# Antibody variants against the SART3 RRM domain

The target was the RRM domain of human spliceosome associated factor 3, U4/U6 recycling protein (SART3).

Target sequence (residues cited without a prefix): ITVFVSNLPYSMQEPDTKLRPLFEACGEVVQIRPIFSNRGDFRGYCYVEFKEEKSALQALEMDRKSVEGRPMFVSPCVD

Starting antibody Fv (heavy chain H: and light chain L:, each numbered sequentially): VH: QVQLVQSGAEVKKPGASVKVSCKAFGYTFTDSFIHWVRQAPGQGLEWVGWILPDVGVYNYAQKFQGRVTMTRDTSISTAYMELSRLRSDDTAVYYCARHLMQDNYLRIWGQGTMVTVSS VL: DIQMTQSPSSVSASVGDRVTIACRASESIDSYLNWYQQRPGKAPQLLIYAASILESGVPSRFSGSGSGTDFTLTINSLQPEDFATYYCQQSVPSNWTFGGGTKLEIK

Backbone model:
């Protein structure tokens, strides 16, 4: 089960590392996939996959949490 | 230079659908959310939802769940909003607006598309 | 959803007056509050973002303040072009909401 995380600053360094502790608090994270341009620039969003659906539902509570001075969007994502 | 250009006015009957287009000029279409905001005559602004054209992910206001569909065609830098099962209280000007990923506001707005729903 | 309440819904004022418009959020939105100006027949235009930062080209007679739940837009020394409707808008959750608007009319 995957959530879409967006509205992140382009300047965020190591998005996987930065976001992982936040989402692991919701449950076991299978993968965090930050999206980069062909030139390697962070595009401001990522996919976070959880092992269990309950963890993904909990992660939706993170919508609006401020990360690096911006409100993070967390929304449902269907694979 | 940077602008959003919307399709022309529509007149529809109750029960029909309408699809409004919003074409982007002067910027990289996939770098921004496109929000849709409507305004009934003499009323305030009402947020409908957003789409992220890069990946096609969207989010709708609860009021419109099940009746609105937001899509895009990245090859022509165009976003679409379709509203189905129209009612007279859907009569409004429908705006698209750009939310650049580094910003947290709507700086660039389309000119608006008047949709009139009448018997 | 975060409800945004604006007051007053309308105000009559004269050129040269000072006008204050209030906006209250149903829960804390930190400083993630924007103000838009809308002239009759036109699309809204961004005026202030992050509660207090003026958009490029906006005259210094406009100012915004507040954080948390209570926000204020102030216009010092009204000019004829300022007679418009003003909207606040919260940008914290992925589900944005607007205030009901404040129509500023010439007395």
């Amino acid at each position: 089960i995957t959530v879409f995380v967006s509205n992140l600053p382009y300047s965020m360094q190591e998005p996987d590392t930065k976001l992982r502790p936040l989402f692991e608090a919701c449950g076991e994270v299978v993968q965090i996939r930050p999206i980069f341009s062909n030139r390697g620039d962070f595009r401001g969003y990522c996919y976070v996959e959880f092992k269990e659906e309950k963890s993904a539902l909990q992660a939706l509570e993170m919508d609006r949490k401020s990360v690096e001075g911006r409100p993070m969007f967390v929304s449902p994502c269907v694979d | 230079q940077v602008q959003l250009v919307q399709s022309g006015a529509e007149v529809k009957k109750p029960g029909a659908s309408v699809k409004v287009s919003c074409k982007a000029f002067g910027y990289t279409f996939t770098d921004s959310f496109i929000h849709w905001v409507r305004q009934a005559p003499g009323q305030g602004l009402e947020w409908v939802g957003w789409i992220l054209p890069d990946v096609g992910v969207y989010n709708y206001a609860q009021k419109f769940q099940g009746r609105v569909t937001m899509t895009r065609d990245t090859s022509i830098s165009t976003a679409y909003m379709e509203l189905s099962r129209l009612r007279s209280d859907d009569t409004a000007v429908y705006y698209c607006a750009r939310h650049l990923m580094q910003d947290n506001y709507l700086r660039i707005w389309g000119q608006g598309t008047m949709v009139t729903v009448s018997s | 959803d975060i409800q945004m309440t604006q007051s007053p819904s309308s105000v009559s004022a004269s050129v040269g007056d000072r006008v204050t418009i209030a906006c209250r959020a149903s829960e804390s939105i930190d400083s993630y509050l924007n103000w838009y100006q809308q002239r009759p027949g036109k699309a809204p235009q961004l005026l202030i973002y992050a509660a207090s930062i003026l958009e490029s080209g906006v005259p210094s007679r406009f100012s915004g303040s507040g954080s948390g739940t209570d926000f204020t837009l102030t216009i010092n020394s009204l000019q004829p072009e300022d007679f418009a409707t003003y909207y606040c808008q919260q940008s914290v959750p992925s589900n944005w909401t607007f205030g009901g608007g404040t129509k500023l009319e010439i007395k």

All structures and binding outcomes described here came from a model, and none was measured.

## 1. H:N104L

With H:N104L in CDR-H3, predicted binding improved greatly. The asparagine had hydrogen-bonded to N7 and rested against P71. Leucine gave up that bond and lay across both P71 and F73, which suggested that this patch preferred a nonpolar partner.

Other contacts shifted and may have contributed. H:V57 reached Y47, H:N59 met S75, and H:Q102 bonded to the L8 backbone, while H:F33 and H:W50 left F73 and H:H99 lost its bond to N7. This design became the incumbent, the base for further changes.

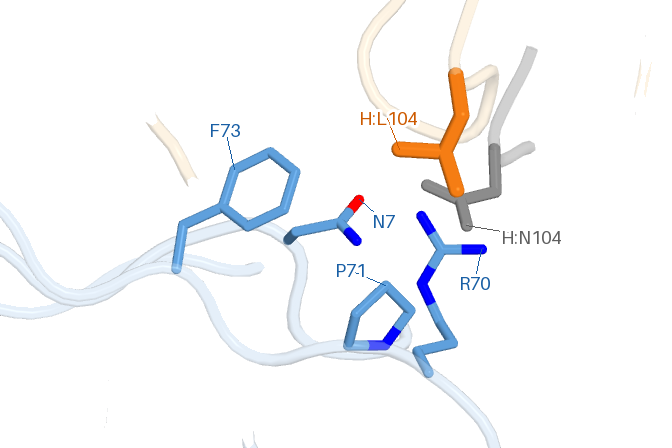
H:N104L beside N7, R70, P71 and F73, with the old side chain gray, the new one orange and target residues blue. Only one of the repeated predictions is pictured each time, with dashes for its possible hydrogen bonds; only those that persist from model to model count as bonds in the text.

## 2. H:V57W

The CDR-H2 change H:V57W came out far behind in the prediction and was dropped. Valine had fitted against the rings of F4 and Y47. The variant could not be placed reliably on the target, so its contacts were unknown, although tryptophan may simply have been too bulky.

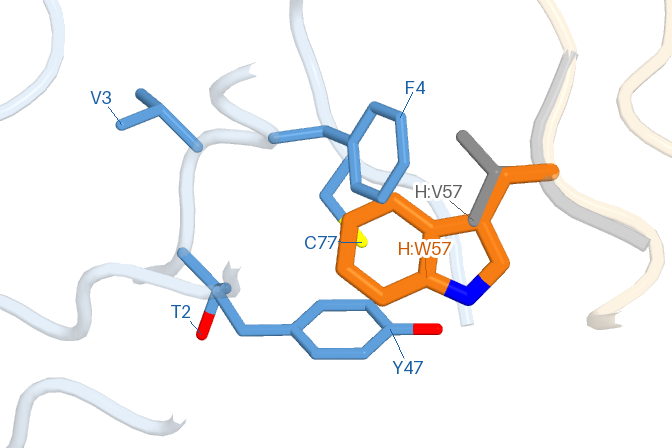
H:V57W laid onto the incumbent's pose, near F4, Y47 and C77.

## 3. H:L52M and H:Q102F

Together, H:L52M and H:Q102F reduced predicted binding, and neither was kept. The antibody adopted a different pose, in which H:M52 touched F4 and Y47 instead of F4 and Y45. H:Q102 had contacted Y10 and hydrogen-bonded to L8 and R70, whereas phenylalanine lay against I35 and bonded through its backbone to R43. Neither change could be blamed alone.

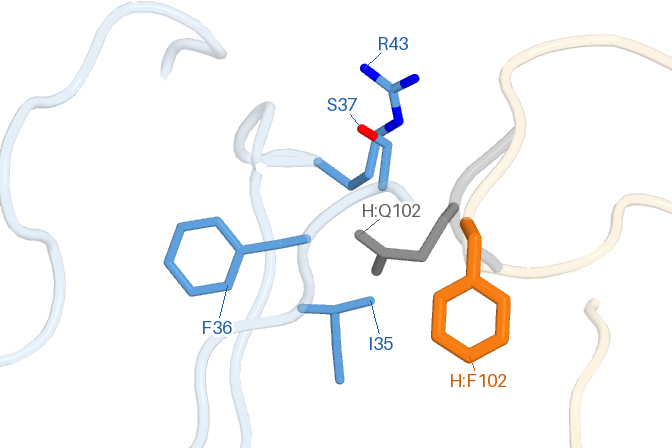
H:Q102F near I35 and R43, with the old binder laid onto the new pose.

## 4. L:Y32M

L:Y32M, in CDR-L1, underperformed the incumbent in silico and was set aside. Both side chains touched P71, but a flat aromatic ring may have suited the proline better than a flexible methionine did. Elsewhere, H:N59 left S75 and the L:S28 backbone lost its hydrogen bond to R64.

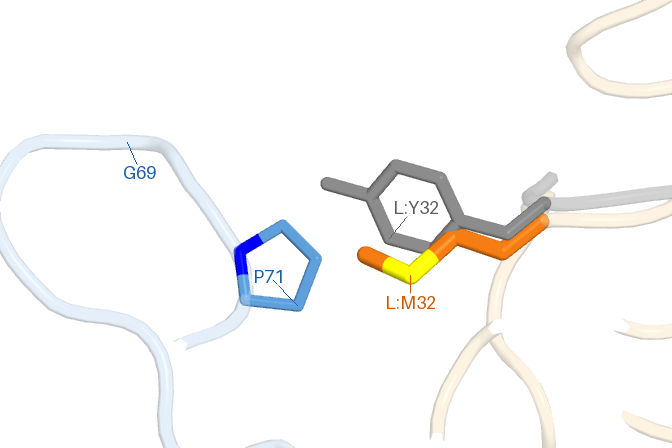
L:Y32M beside G69 and P71.

## 5. H:L104E and L:P93H

Predicted affinity decreased with H:L104E and L:P93H, so the incumbent stayed. In a changed pose, glutamate formed a salt bridge with R43, abandoning the leucine's contacts with P71 and F73. In CDR-L3, the proline had only grazed D63, R64 and F73, while histidine leaned on R70 and hydrogen-bonded to it. A charge plausibly fitted the nonpolar patch poorly, though the pairing left that unproven.

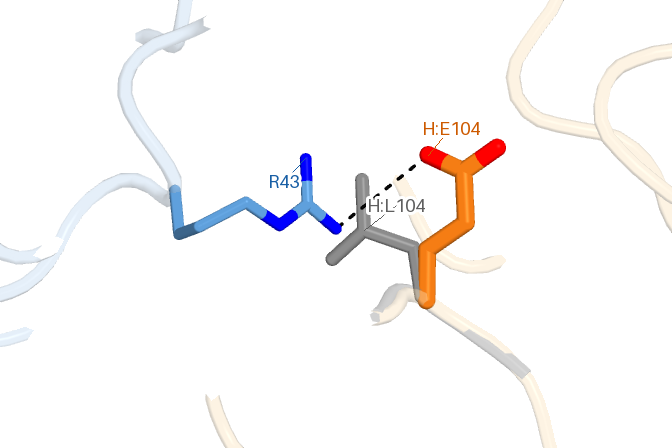
H:L104E and R43, with the old binder laid onto the new pose.

## 6. H:V57T

H:V57T left predicted binding essentially unchanged, and the incumbent kept its valine. Threonine, similar in size and branching, preserved the F4 contact and replaced packing against Y47 with a hydrogen bond. Taken with the tryptophan result, this suggested that size mattered more here than polarity.

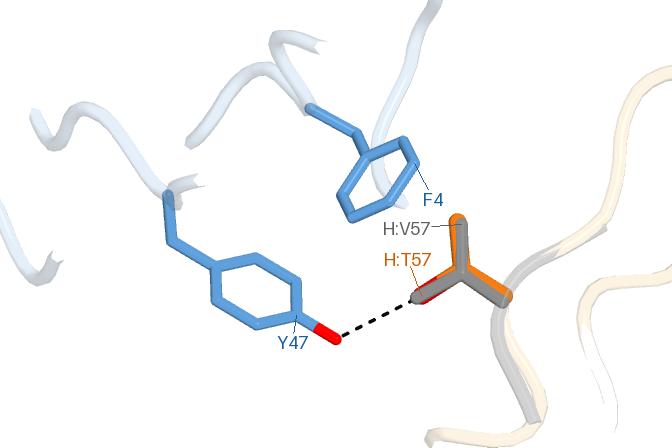
H:V57T beside F4 and Y47.

## 7. H:F33I and L:S94G

The pair H:F33I and L:S94G was predicted to be damaging and was discarded. The pose changed, and isoleucine in CDR-H1 met Y45, whereas phenylalanine had merely brushed S6. L:S94 had touched F73 and held D63 through backbone and side-chain hydrogen bonds; glycine instead made a backbone bond to N7. Losing the hydroxyl may have loosened the hold on D63, but that change was not tested alone.

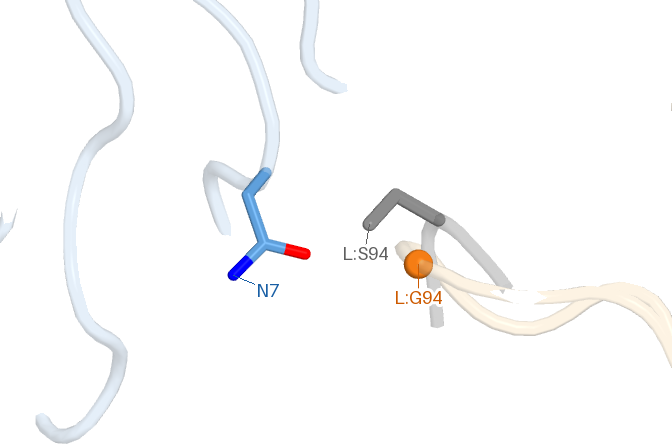
L:S94G and N7, with the old binder laid onto the new pose.

## 8. H:M101L and L:V92I

The design carrying H:M101L and L:V92I outperformed the incumbent in silico and replaced it. Leucine in CDR-H3 sat against Y45 as methionine had, and isoleucine in CDR-L3 retained valine's contacts with R64 and P71. These unchanged partners did not explain the gain or show which change supplied it.

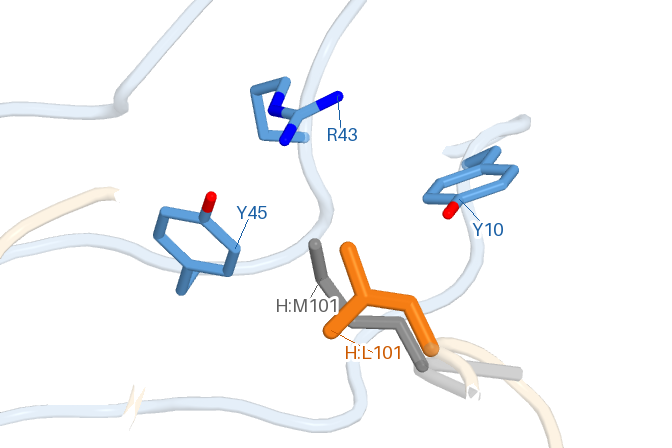
H:M101L near Y10, R43 and Y45.

## 9. H:D31L and H:Y58L

Combining H:D31L with H:Y58L sharply reduced predicted binding, and both were dropped. In CDR-H1, H:D31 had formed a salt bridge with R43, which the uncharged leucine scarcely reached. The H:T30 backbone also lost its bond to R43.

H:L58 kept tyrosine's contact with V78 and added a hydrogen bond between their backbones, while H:Q102 gained a bond to R70. The losses around R43 probably outweighed these additions.

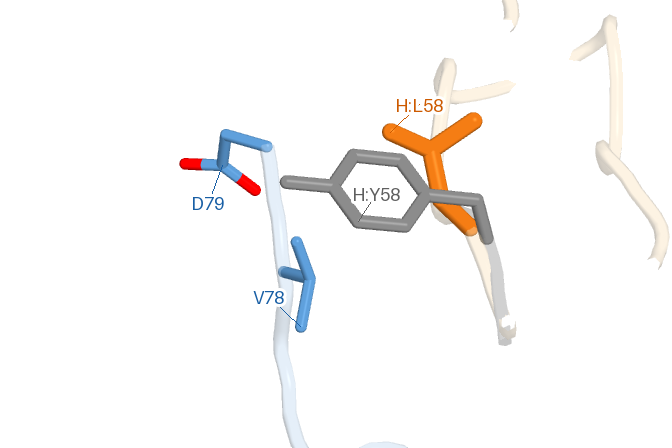
H:Y58L beside V78 and D79.

## 10. H:D31T

On its own, H:D31T fell far behind in the prediction and was rejected. Threonine made no lasting target contact. The salt bridge to R43 vanished, along with the links from H:T30 and H:D54 to the same arginine and the packing of H:Q102 against R70. This single change supported the idea that the aspartate's negative charge organized a wider network around R43.

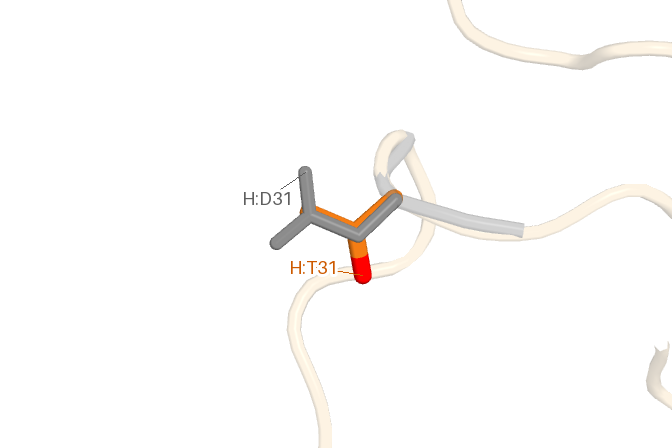
H:D31T, with the old binder laid onto the new pose and no target residue close enough to draw.

## 11. H:L52P and H:Y58P

Predicted affinity decreased steeply with H:L52P and H:Y58P, leaving the incumbent in place. H:P52 kept F4 but lost Y45, and H:P58 only skimmed P76 and V78, where tyrosine had rested against V78. New contacts from H:F33 to F4, H:V57 to C77 and H:L101 to Y10 did not compensate. Proline restricts the backbone and lacks an amide hydrogen, so either change might also have strained CDR-H2.

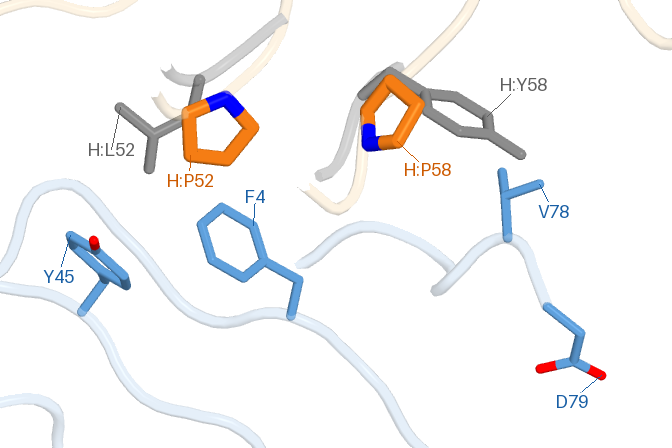
H:L52P and H:Y58P near F4, Y45, V78 and D79.

## 12. H:Y58E and H:L101D

H:Y58E with H:L101D underperformed in silico, and neither was carried forward. Glutamate lost the V78 contact and made only glancing contact with P76. Aspartate left Y45 to touch and hydrogen-bond with Y10. Carboxylates are costly to remove from water and may have been poor substitutes for nonpolar packing, although their separate effects were unknown.

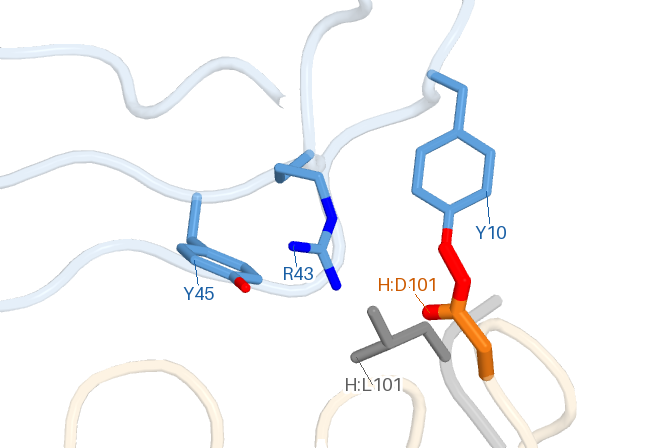
H:L101D near Y10, R43 and Y45.

## 13. L:P93S and L:S94R

The neighboring changes L:P93S and L:S94R came out ahead in the prediction, giving a new incumbent. L:S93 hydrogen-bonded to D63, which proline had hardly touched. L:R94 preserved the backbone bond to D63 and the F73 contact, and replaced serine's side-chain bond to D63 with a salt bridge. Its longer side chain also lay along D63 and S75 and bonded to the backbones of L60 and V74.

The L:S28 backbone bond to R64 was lost. Fuller engagement around the acidic D63 probably outweighed this, with credit belonging to the pair.

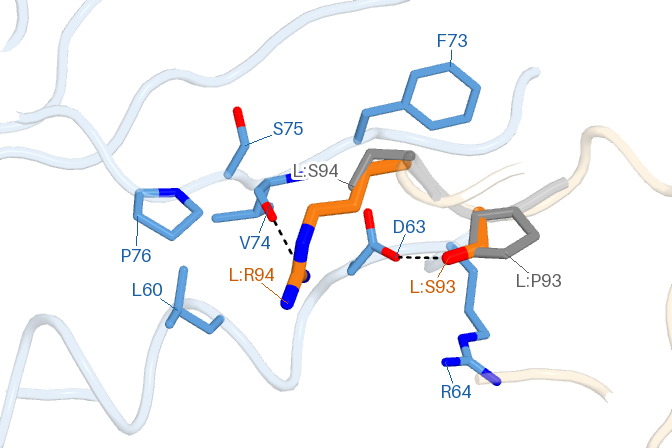
L:P93S and L:S94R among L60, D63, F73, V74 and S75.

## 14. H:Q102M

H:Q102M was predicted to be tolerated, about level with the incumbent, and was not adopted. Methionine lost glutamine's hydrogen bonds to the L8 and Y10 backbones. It still touched P9 and Y10, kept its backbone bond to R70 and added packing against that arginine. Nonpolar contact apparently offset the missing bonds.

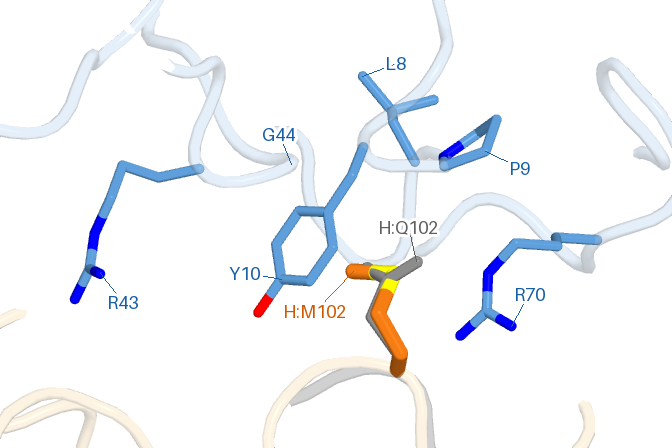
H:Q102M near L8, P9, Y10 and R70.

## 15. H:W50E and L:S93D

Introducing H:W50E and L:S93D reduced predicted binding, so the incumbent stood. Tryptophan in CDR-H2 had lain against F4, whereas glutamate found no stable partner. L:D93 replaced a hydrogen bond to D63 with a nearby like charge. Lost packing, repulsion or both probably outweighed the restored bond from L:S28 to R64 and the added packing of L:R94 against V74.

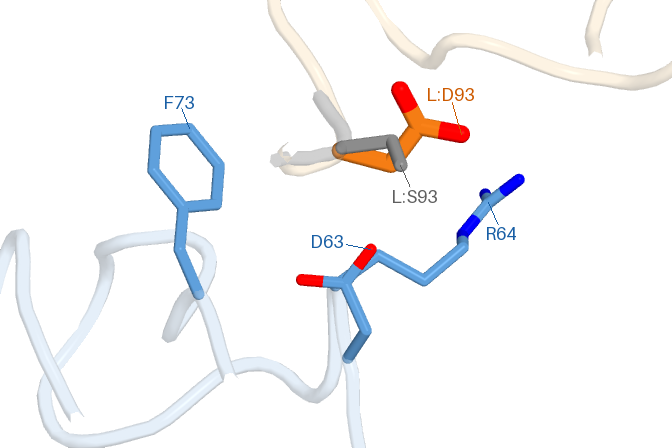
L:S93D near D63, R64 and F73.

## What the predictions favored

Design 13 was the best overall and came out far ahead of the start in the prediction. It carried H:M101L, H:N104L, L:V92I, L:P93S and L:S94R.

Final sequence: VH: QVQLVQSGAEVKKPGASVKVSCKAFGYTFTDSFIHWVRQAPGQGLEWVGWILPDVGVYNYAQKFQGRVTMTRDTSISTAYMELSRLRSDDTAVYYCARHLLQDLYLRIWGQGTMVTVSS VL: DIQMTQSPSSVSASVGDRVTIACRASESIDSYLNWYQQRPGKAPQLLIYAASILESGVPSRFSGSGSGTDFTLTINSLQPEDFATYYCQQSISRNWTFGGGTKLEIK

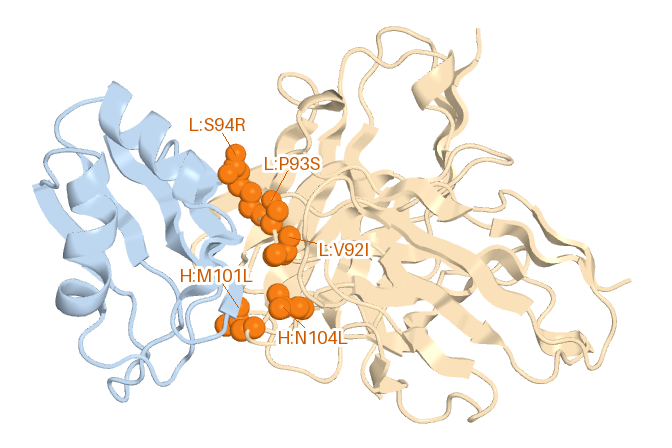
The final complex, with the target pale blue, the binder pale orange and side chains differing from the start as orange spheres.

The predictions favored nonpolar or aromatic side chains against the target's rings. The clearest case was H:L104 on P71 and F73, with L:Y32 also meeting P71. H:L101 covered Y10 and Y45, H:W50 and H:L52 met F4, and H:Y58 met V78, though these positions were changed only in pairs. A compact valine or threonine suited H:57, and H:102 accepted glutamine or methionine.

Around this packing, the predictions favored complementary charges: acidic H:D31 at R43, supported by H:D54, and basic L:R94 at D63, with a neutral hydrogen-bond donor at L:93. They argued against a bulky H:57 and against removing the charge at H:31. Less certainly, because the evidence came from paired changes, they disfavored prolines in CDR-H2 and acidic side chains facing the nonpolar patches or D63.